A minibinder against a DUF2147 domain-containing protein

The target is a DUF2147 domain-containing protein from Hyphomicrobiales.

Target sequence: MSRSLLAVGFASLSAASAAAADLDGTWLRDDGNARVRIAPCGDKICATNLWIGDTSTGEAAGDKLIMTLSRQPDGTFSGSAYDPKRDRTFSMTVTAKAGALVTRGCIVRRLICRDVGWSAAQ

Starting binder sequence: QEELTEEEKQYLFDYEPTKAYKEFEKQAEELVKKLEKSGKKYTREELKKEVIKLFRKFKKELKQ

Modelled complex:
């Protein structure tokens, strides 16, 4: 009886899945006011608010950004983020290093931007 | 004057947008297109300055 060769099929990972591997986790915003879960959501990457301390600006737990990001040659991630609560799309750049992220969201042809720092959280 | 304050960034990025904020973004895009067609070369920093001026005008009018 000859032994059958087992075919090991590789499931192709999408570009969103590859970016999600580096960004996946729970993150604390540098102002201490938000904990956010970044994880795959279909072919995209979702950032979901787990907790918001001061909600007076309208931020809330459960709020979600839906991101389409691609890894760039320099190792950063770039693309867009859609905020369904506000019906707004930003350009988005994420720089990741061990235990930290910097996110840059921009509007108006990338003329107006904000950078936010994040640290890995439990 | 050249940079947005943290309060101004909160208005643009964190608050739930009003109809006025969506109108600002529309007018800002139109302003940049107009300046690009003017025949005068603007740097990106000059365009940013003009957009910030427009935002501050909008913000002043929103505070009733």
């Amino acid at each position: 009886m000859s032994r059958s060769l087992l075919a090991v099929g590789f499931a192709s990972l999408s570009a969103a899945s590859a970016a999600a591997a580096d960004l996946d986790g729970t993150w604390l915003r540098d102002d201490g006011n938000a904990r956010v879960r970044i994880a795959p959501c279909g072919d995209k990457i979702c950032a979901t608010n787990l907790w918001i301390g001061d909600t007076s600006t309208g931020e809330a737990a459960g709020d979600k950004l839906i991101m389409t990001l691609s890894r760039q040659p320099d190792g950063t991630f770039s693309g867009s983020a859609y905020d369904p609560k506000r019906d707004r799309t930003f350009s988005m750049t994420v720089t990741a290093k061990a235990g930290a992220l910097v996110t840059r969201g921009c509007i108006v042809r990338r003329l107006i931007c904000r950078d936010v720092g994040w640290s890995a959280a439990q | 004057q050249e940079e947005l304050t943290e309060e101004e960034k909160q208005y643009l990025f964190d608050y739930e947008p009003t109809k006025a904020y969506k109108e600002f973004e529309k007018q800002a895009e139109e302003l940049v297109k107009k300046l690009e067609k003017s025949g005068k070369k603007y740097t990106r920093e000059e365009l940013k300055k003009e957009v910030i001026k427009l935002f501050r005008k909008f913000k002043k009018e929103l505070k009733q």

Every structure described here, and every gain, loss or lack of change in binding, is estimated by computation rather than measured.

The first variant changes binder glutamine 10 to valine and tyrosine 21 to methionine. Neither original residue has a steady contact with the target. Predicted binding improves over the starting design, and this variant becomes the parent, the design on which further replacements are made. Val10 only grazes target Arg114 and Met21 finds no lasting partner, so their own contacts do not explain the gain. Elsewhere, binder Asp14 settles against target Thr57, and binder Glu25 against target Ile107.

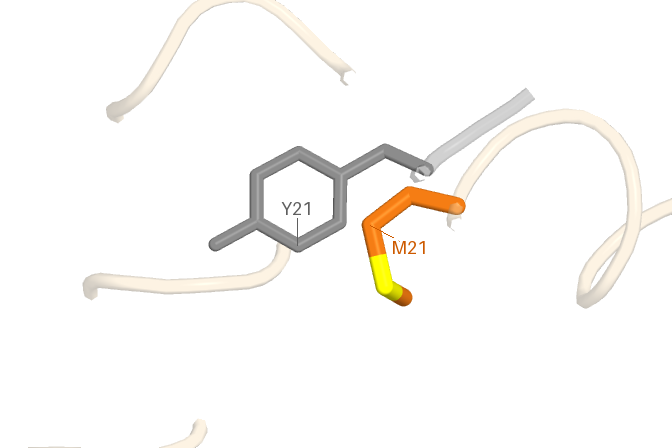
Tyrosine 21 to methionine, with the old side chain gray and the new one orange; target residues, blue in close-ups, are too distant to appear here. In every panel, a dashed line is a polar contact in that particular model; the text follows the consensus of the predictions, so the two can differ.

Binder phenylalanine 13 to glutamine is paired with glutamate 36 to tyrosine. Phe13 lies against target Ile107, Ile112, Cys113 and Arg114, while Glu36 forms a salt bridge with target Arg109. In this variant, predicted recognition is far poorer than in the parent. Gln13 keeps only the Arg114 contact, and Tyr36 has no steady partner. Uncovering a largely nonpolar patch and breaking a charge pair are both plausible costs.

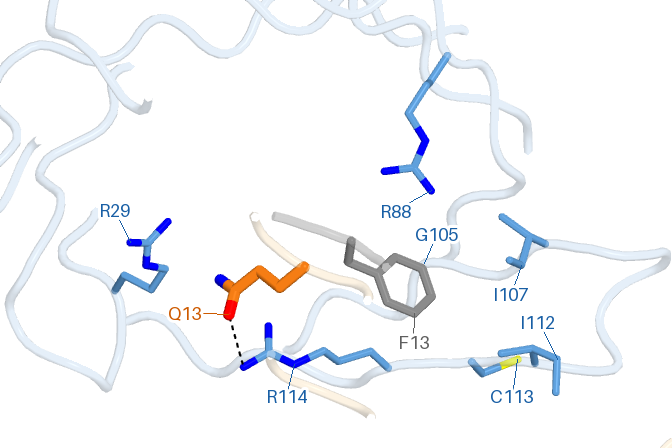
Phenylalanine 13 to glutamine, with target Ile107, Ile112, Cys113 and Arg114 among the residues shown.

The next variant changes binder aspartate 14 to glutamate, tyrosine 15 to serine and methionine 21 back to tyrosine. Asp14 pairs with target Arg114, makes a backbone hydrogen bond to target Arg86 and, like Tyr15, touches target Thr57. Computed binding deteriorates. Glu14 keeps the salt bridge and Tyr21 hydrogen bonds to target Arg88, but both Thr57 contacts and the bond to Arg86 disappear. These losses may outweigh the new bond.

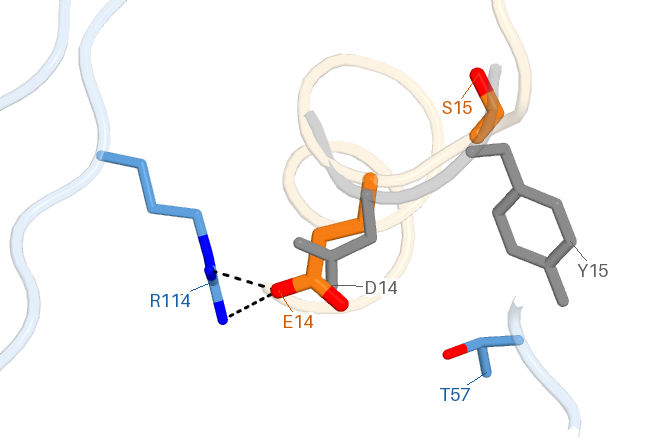
Aspartate 14 to glutamate and tyrosine 15 to serine, beside target Thr57 and Arg114.

Binder phenylalanine 13 to leucine comes with lysine 48 to serine and isoleucine 52 to tyrosine. Phe13 and Ile52 both rest on target Ile112, which Lys48 only brushes. Should these replacements be made, recognition is expected to deteriorate sharply. Leu13 retains target Ile107, Cys113 and Arg114 but loses Ile112, and Tyr52 makes only glancing contacts. Looser packing around target Ile112 is a possible cause, although other binder residues move against it.

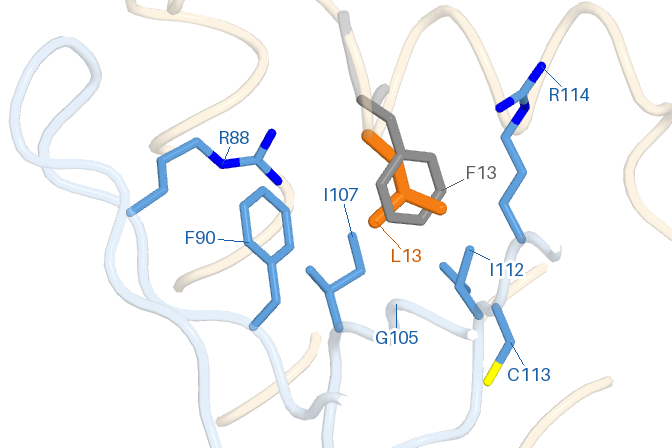
Phenylalanine 13 to leucine, near target Phe90, Ile107, Ile112, Cys113 and Arg114.

Binder tyrosine 15 to serine and isoleucine 52 to valine shorten side chains that touch target Thr57 and Ile112, respectively. Modelled binding falls below that of the parent. Both new residues scarcely reach those partners, and binder Asp14 also loses its contact with target Thr57. Reduced packing could account for the decline, but the two replacements cannot be judged separately.

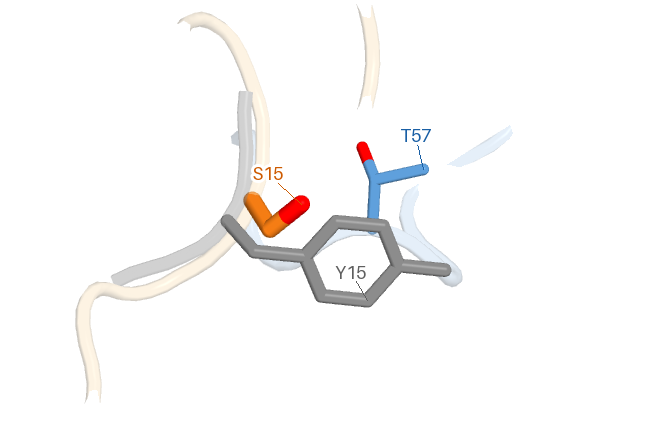
Tyrosine 15 to serine, beside target Thr57.

Binder phenylalanine 13 to tyrosine adds a hydroxyl to the ring lying on the target's strands, and glutamate 29 to aspartate shortens a residue resting on target Val108. In this variant, predicted recognition is much poorer. Tyr13 hydrogen bonds to the backbone of target Ile112, yet of the four original packing partners only target Arg114 remains. Asp29 leaves target Val108. Satisfying the hydroxyl may draw the ring away from its nonpolar seat.

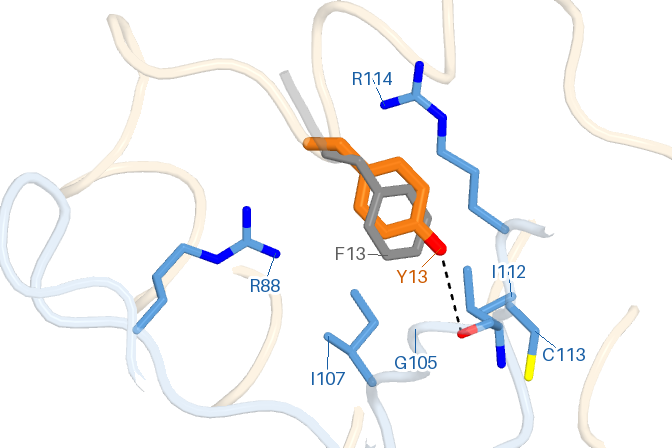
Phenylalanine 13 to tyrosine, with target Arg88, Gly105, Ile107, Ile112, Cys113 and Arg114.

Binder phenylalanine 13 to glutamine is now combined with glutamate 16 to aspartate. Phe13 covers the patch around target Ile107, and Glu16 leans on target Arg86. Should both be replaced, recognition is predicted to weaken greatly. Gln13 hydrogen bonds to target Arg114 but leaves the nonpolar residues, Asp16 has no steady contact, and binder Asp14 loses its salt bridge. Two large declines now share Gln13, which suggests that a polar amide is a poor substitute for the ring.

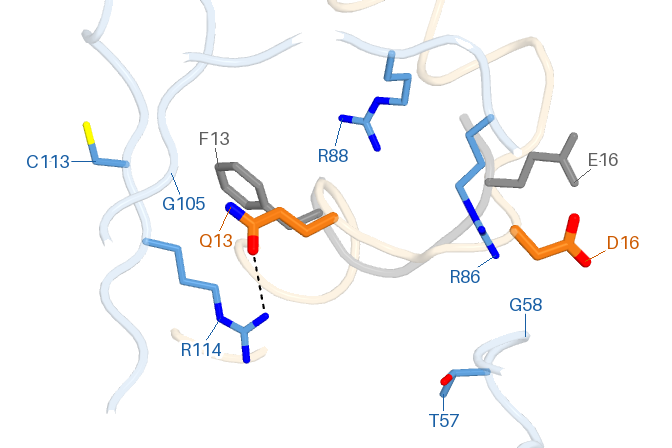
Phenylalanine 13 to glutamine and glutamate 16 to aspartate, near target Thr57, Arg86, Arg88 and Arg114.

Binder phenylalanine 13 to isoleucine and aspartate 14 to alanine alter the same ring and the neighboring acid that pairs with target Arg114. Computed binding deteriorates. Ile13 keeps all four packing partners and adds a backbone hydrogen bond to target Arg88, whereas Ala14 holds none of the aspartate's contacts. The preserved nonpolar packing may be why this decline is smaller than in the other variants at position 13.

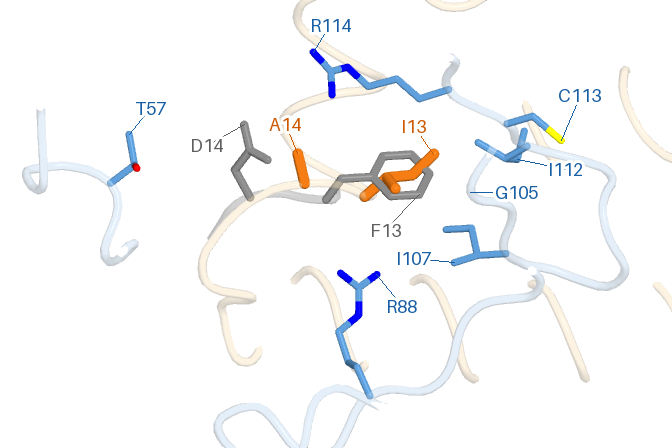
Phenylalanine 13 to isoleucine and aspartate 14 to alanine, near target Thr57, Ile107, Ile112 and Arg114.

Another variant changes binder aspartate 14 to leucine, glutamate 16 to proline and lysine 33 to glutamate. Asp14 engages target Thr57, Arg86 and Arg114, Glu16 touches target Arg86, and Lys33 grazes target Arg109. Here predicted recognition is improved, and the variant becomes the parent. Leu14 lies against target Thr57 and Glu59 and keeps the backbone bond to Arg86. Binder Glu6 takes over the salt bridge to target Arg114, while binder Phe13 extends onto target Gly105 and Cys106. Removing an acid near target Glu59 may relieve repulsion, and proline may stiffen the binder's loop, though neither effect is isolated. Pro16 and Glu33 hardly meet the target.

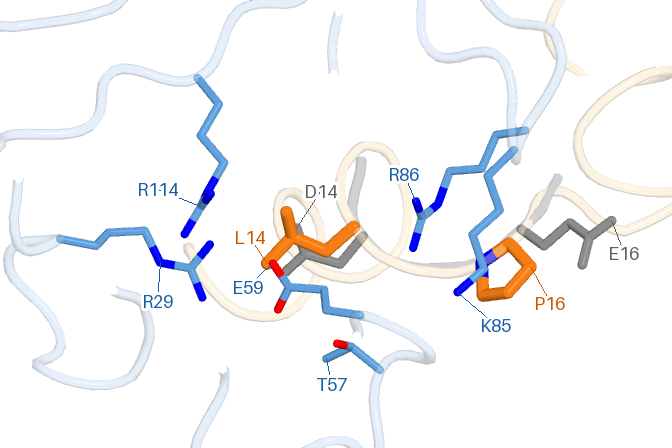
Aspartate 14 to leucine and glutamate 16 to proline, near target Thr57, Glu59, Arg86 and Arg114.

Binder proline 17 to asparagine is paired with lysine 59 to methionine. Pro17 rests on target Arg86 and Arg88, and Lys59 has no steady contact. Should these replacements be made, recognition is expected to continue essentially unaltered, so the parent is retained. Neither new residue engages the target, but binder Lys22 gains a salt bridge with target Asp87, perhaps offsetting the lost proline contacts.

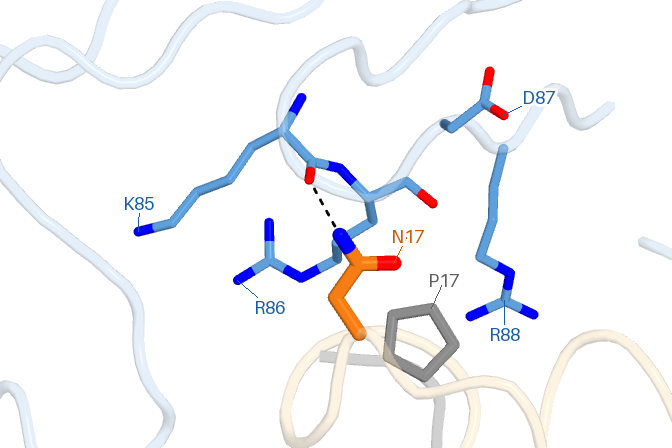
Proline 17 to asparagine, beside target Lys85, Arg86, Asp87 and Arg88.

Binder lysine 9 to valine and leucine 47 to tryptophan change residues that lie against target Arg114 and Leu111, respectively. Predicted binding drops steeply. Both contacts survive, but binder Glu6 loses its salt bridge and binder Phe13 withdraws from target Gly105 and Cys106. The bulk of tryptophan, or the low helix preference of valine, may disturb how the helices sit on the target.

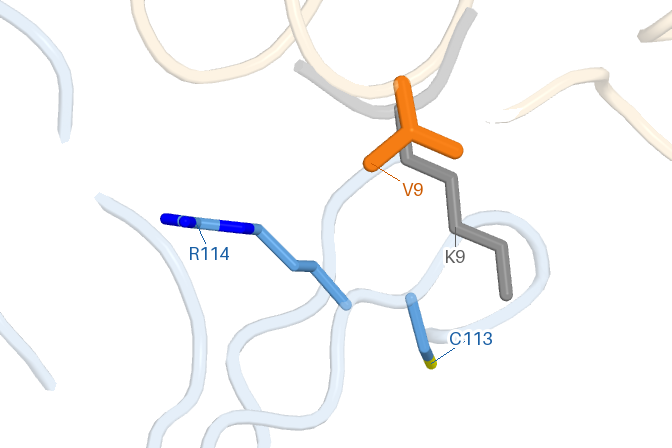
Lysine 9 to valine, beside target Cys113 and Arg114.

Binder leucine 47 to phenylalanine comes with lysine 48 to serine. Leu47 sits against target Leu111, which Lys48 touches only lightly. In this variant, modelled recognition is poorer than in the parent. Phe47 still meets target Leu111, and Ser48 adds a hydrogen bond to that residue's backbone. The contacts do not explain the decline, although a rigid ring may fit this space less well than leucine.

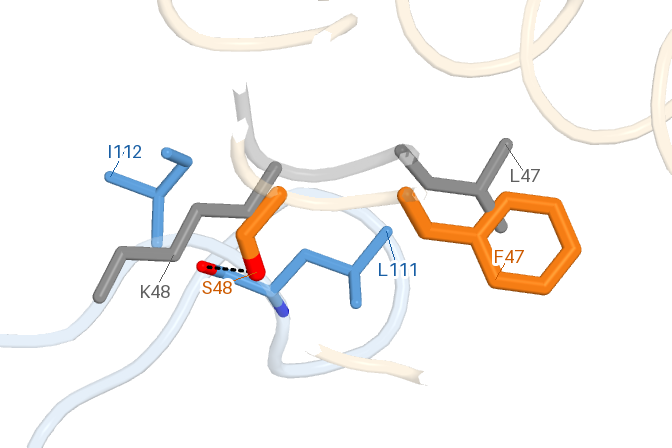
Leucine 47 to phenylalanine and lysine 48 to serine, beside target Leu111 and Ile112.

Binder leucine 12 to phenylalanine is combined with glutamate 36 to aspartate. Leu12 makes a backbone hydrogen bond to target Arg88, and Glu36 pairs with target Arg109. Should both be replaced, recognition is predicted to deteriorate severely. The hydrogen bond and the salt bridge both persist, leaving the result unexplained by contacts. Keeping the same partners evidently does not guarantee the same predicted binding.

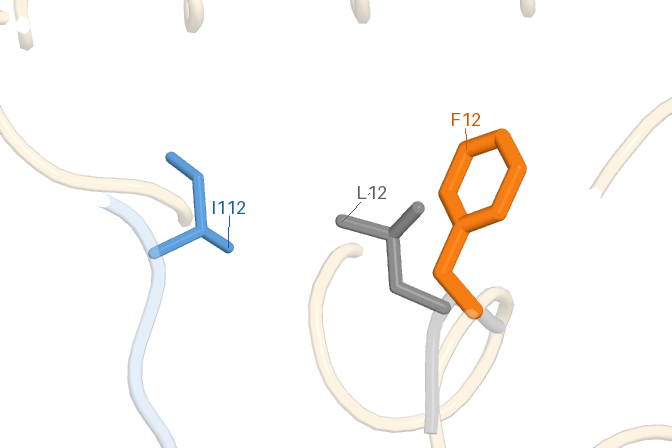
Leucine 12 to phenylalanine, beside target Ile112.

Binder tyrosine 15 to serine and proline 17 to asparagine alter loop residues, the first touching target Thr57 and the second target Arg86 and Arg88. Computed binding improves, and this variant becomes the parent. Ser15 merely brushes target Arg86 and Asn17 has no steady partner, but binder Thr18 now meets target Arg86, and binder Lys22 hydrogen bonds to the backbone of target Asp87. The altered loop may let the second helix settle closer. Ser15 appeared earlier in two variants with poorer predictions, so its effect may depend on its neighbors, now Leu14, Pro16 and Asn17.

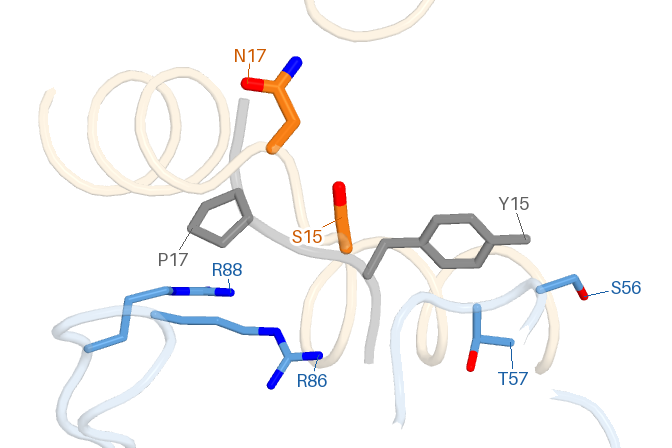
Tyrosine 15 to serine and proline 17 to asparagine, with target Ser56, Thr57, Arg86 and Arg88.

Binder leucine 4 to asparagine and leucine 47 to arginine replace side chains resting on target Ile112 and Leu111, respectively. In this variant, predicted recognition is far poorer. Each new residue keeps only a marginal contact with that partner, and binder Glu6 loses its salt bridge. Polar groups are probably ill suited to covering these two aliphatic target residues, which offer nothing in return for lost hydration.

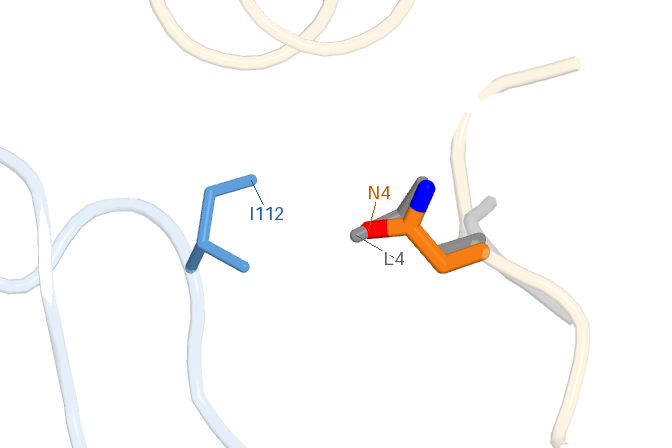
Leucine 4 to asparagine, beside target Ile112.

The next variant changes binder leucine 4 to lysine, leucine 12 to isoleucine and glutamate 25 to threonine. Leu4 touches target Ile112, Leu12 hydrogen bonds to target Arg88, and Glu25 pairs with that arginine while lying against target Ile107. Should all three be replaced, recognition is expected to fall sharply. The binder shifts on the target: Lys4 has no steady contact, Ile12 moves to target Arg114, and Thr25 lacks the salt bridge. Losing a nonpolar anchor and a charge pair together may unseat it.

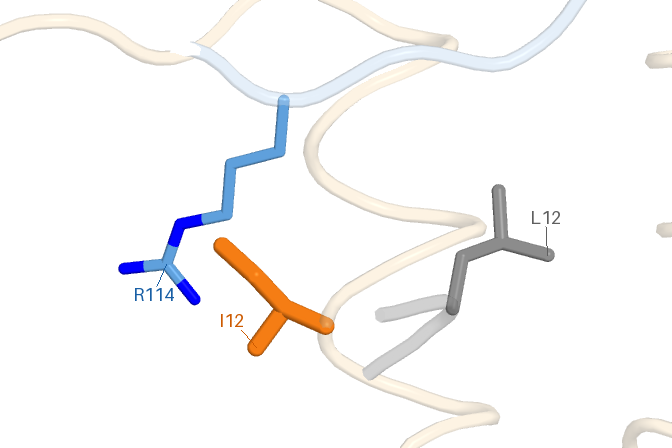
Leucine 12 to isoleucine near target Arg114, with the parent laid onto the variant's pose.

Binder leucine 12 to isoleucine is also combined with arginine 44 to alanine. Leu12 bonds to target Arg88, while Arg44 hydrogen bonds to the backbone of target Arg109 and Arg110 and rests on target Leu111. Predicted binding holds about steady, and the parent is kept. Ile12 preserves the backbone bond and adds contact with target Ile112, whereas Ala44 loses both hydrogen bonds. Either those bonds matter little or the added packing compensates. Ile12 alone therefore seems unlikely to explain the preceding decline.

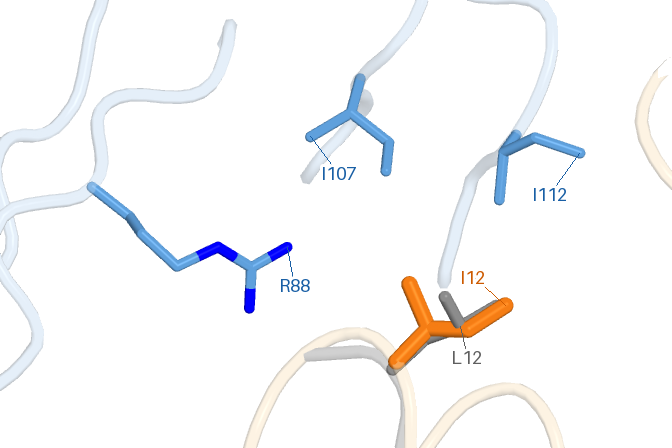
Leucine 12 to isoleucine, with target Arg88, Ile107 and Ile112.

Binder alanine 28 to isoleucine, glutamate 36 to arginine and leucine 47 to methionine change the partners of target Val108, Arg109 and Leu111, respectively. In this variant, computed recognition is poorer than in the parent. Ile28 and Met47 keep their contacts, but Arg36 puts a positive charge beside target Arg109, and binder Phe13 loses touch with target Ile112. Repulsion in place of a salt bridge is a likely contributor.

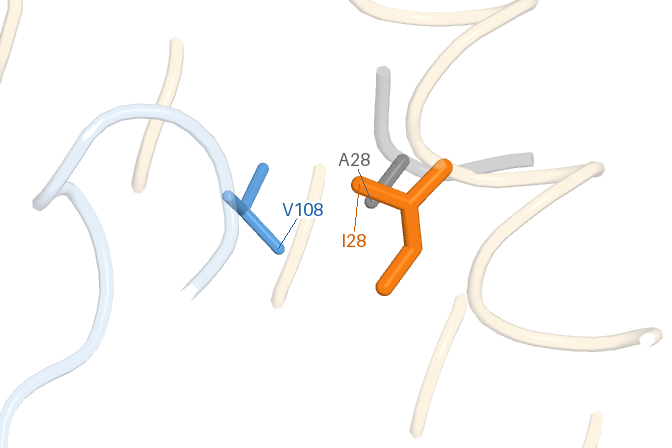
Alanine 28 to isoleucine, beside target Val108.

The best design is thus the standing parent, predicted to bind far better than the starting design and with a confidently modelled interface. It carries glutamine 10 to valine, aspartate 14 to leucine, tyrosine 15 to serine, glutamate 16 to proline, proline 17 to asparagine, tyrosine 21 to methionine and lysine 33 to glutamate.

Final binder sequence: QEELTEEEKVYLFLSPNTKAMKEFEKQAEELVEKLEKSGKKYTREELKKEVIKLFRKFKKELKQ

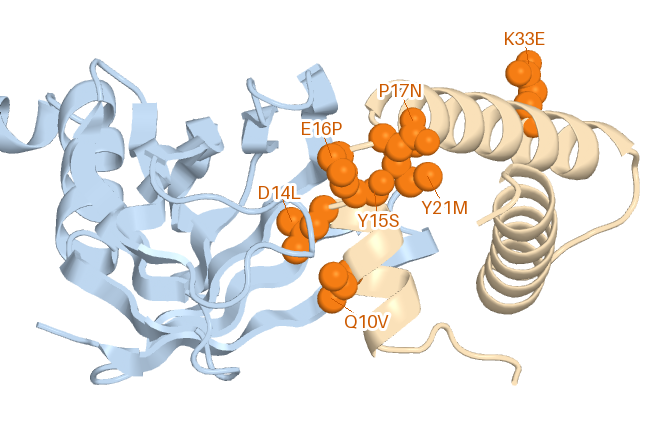
The whole final complex, with the target pale blue, the binder pale orange and the side chains that differ from the start as orange spheres.

The predictions favor a binder that covers the target's stretch from Gly105 to Arg114 with closely fitting nonpolar side chains. Binder Phe13 is central, supported by Leu4 on target Ile112 and Leu47 on target Leu111. Every variant that replaces one of these three has poorer predicted binding, although each also carries other replacements. Around them, the favored design pairs acids with target arginines: binder Glu6 with Arg114, Glu25 with Arg88, and Glu29 and Glu36 with Arg109.

The clearest room for predicted improvement lies in and beside the loop after the binder's first helix. There the models favor leucine at position 14, next to target Glu59, followed by Ser15, Pro16 and Asn17 as a set, with binder Thr18 and Lys22 reaching target Arg86 and Asp87. They disfavor polar side chains at binder positions 4, 13 and 47, aromatic bulk at 47, and a positive charge facing target Arg109. In these models, a new hydrogen bond does not make up for lost nonpolar packing at binder position 13.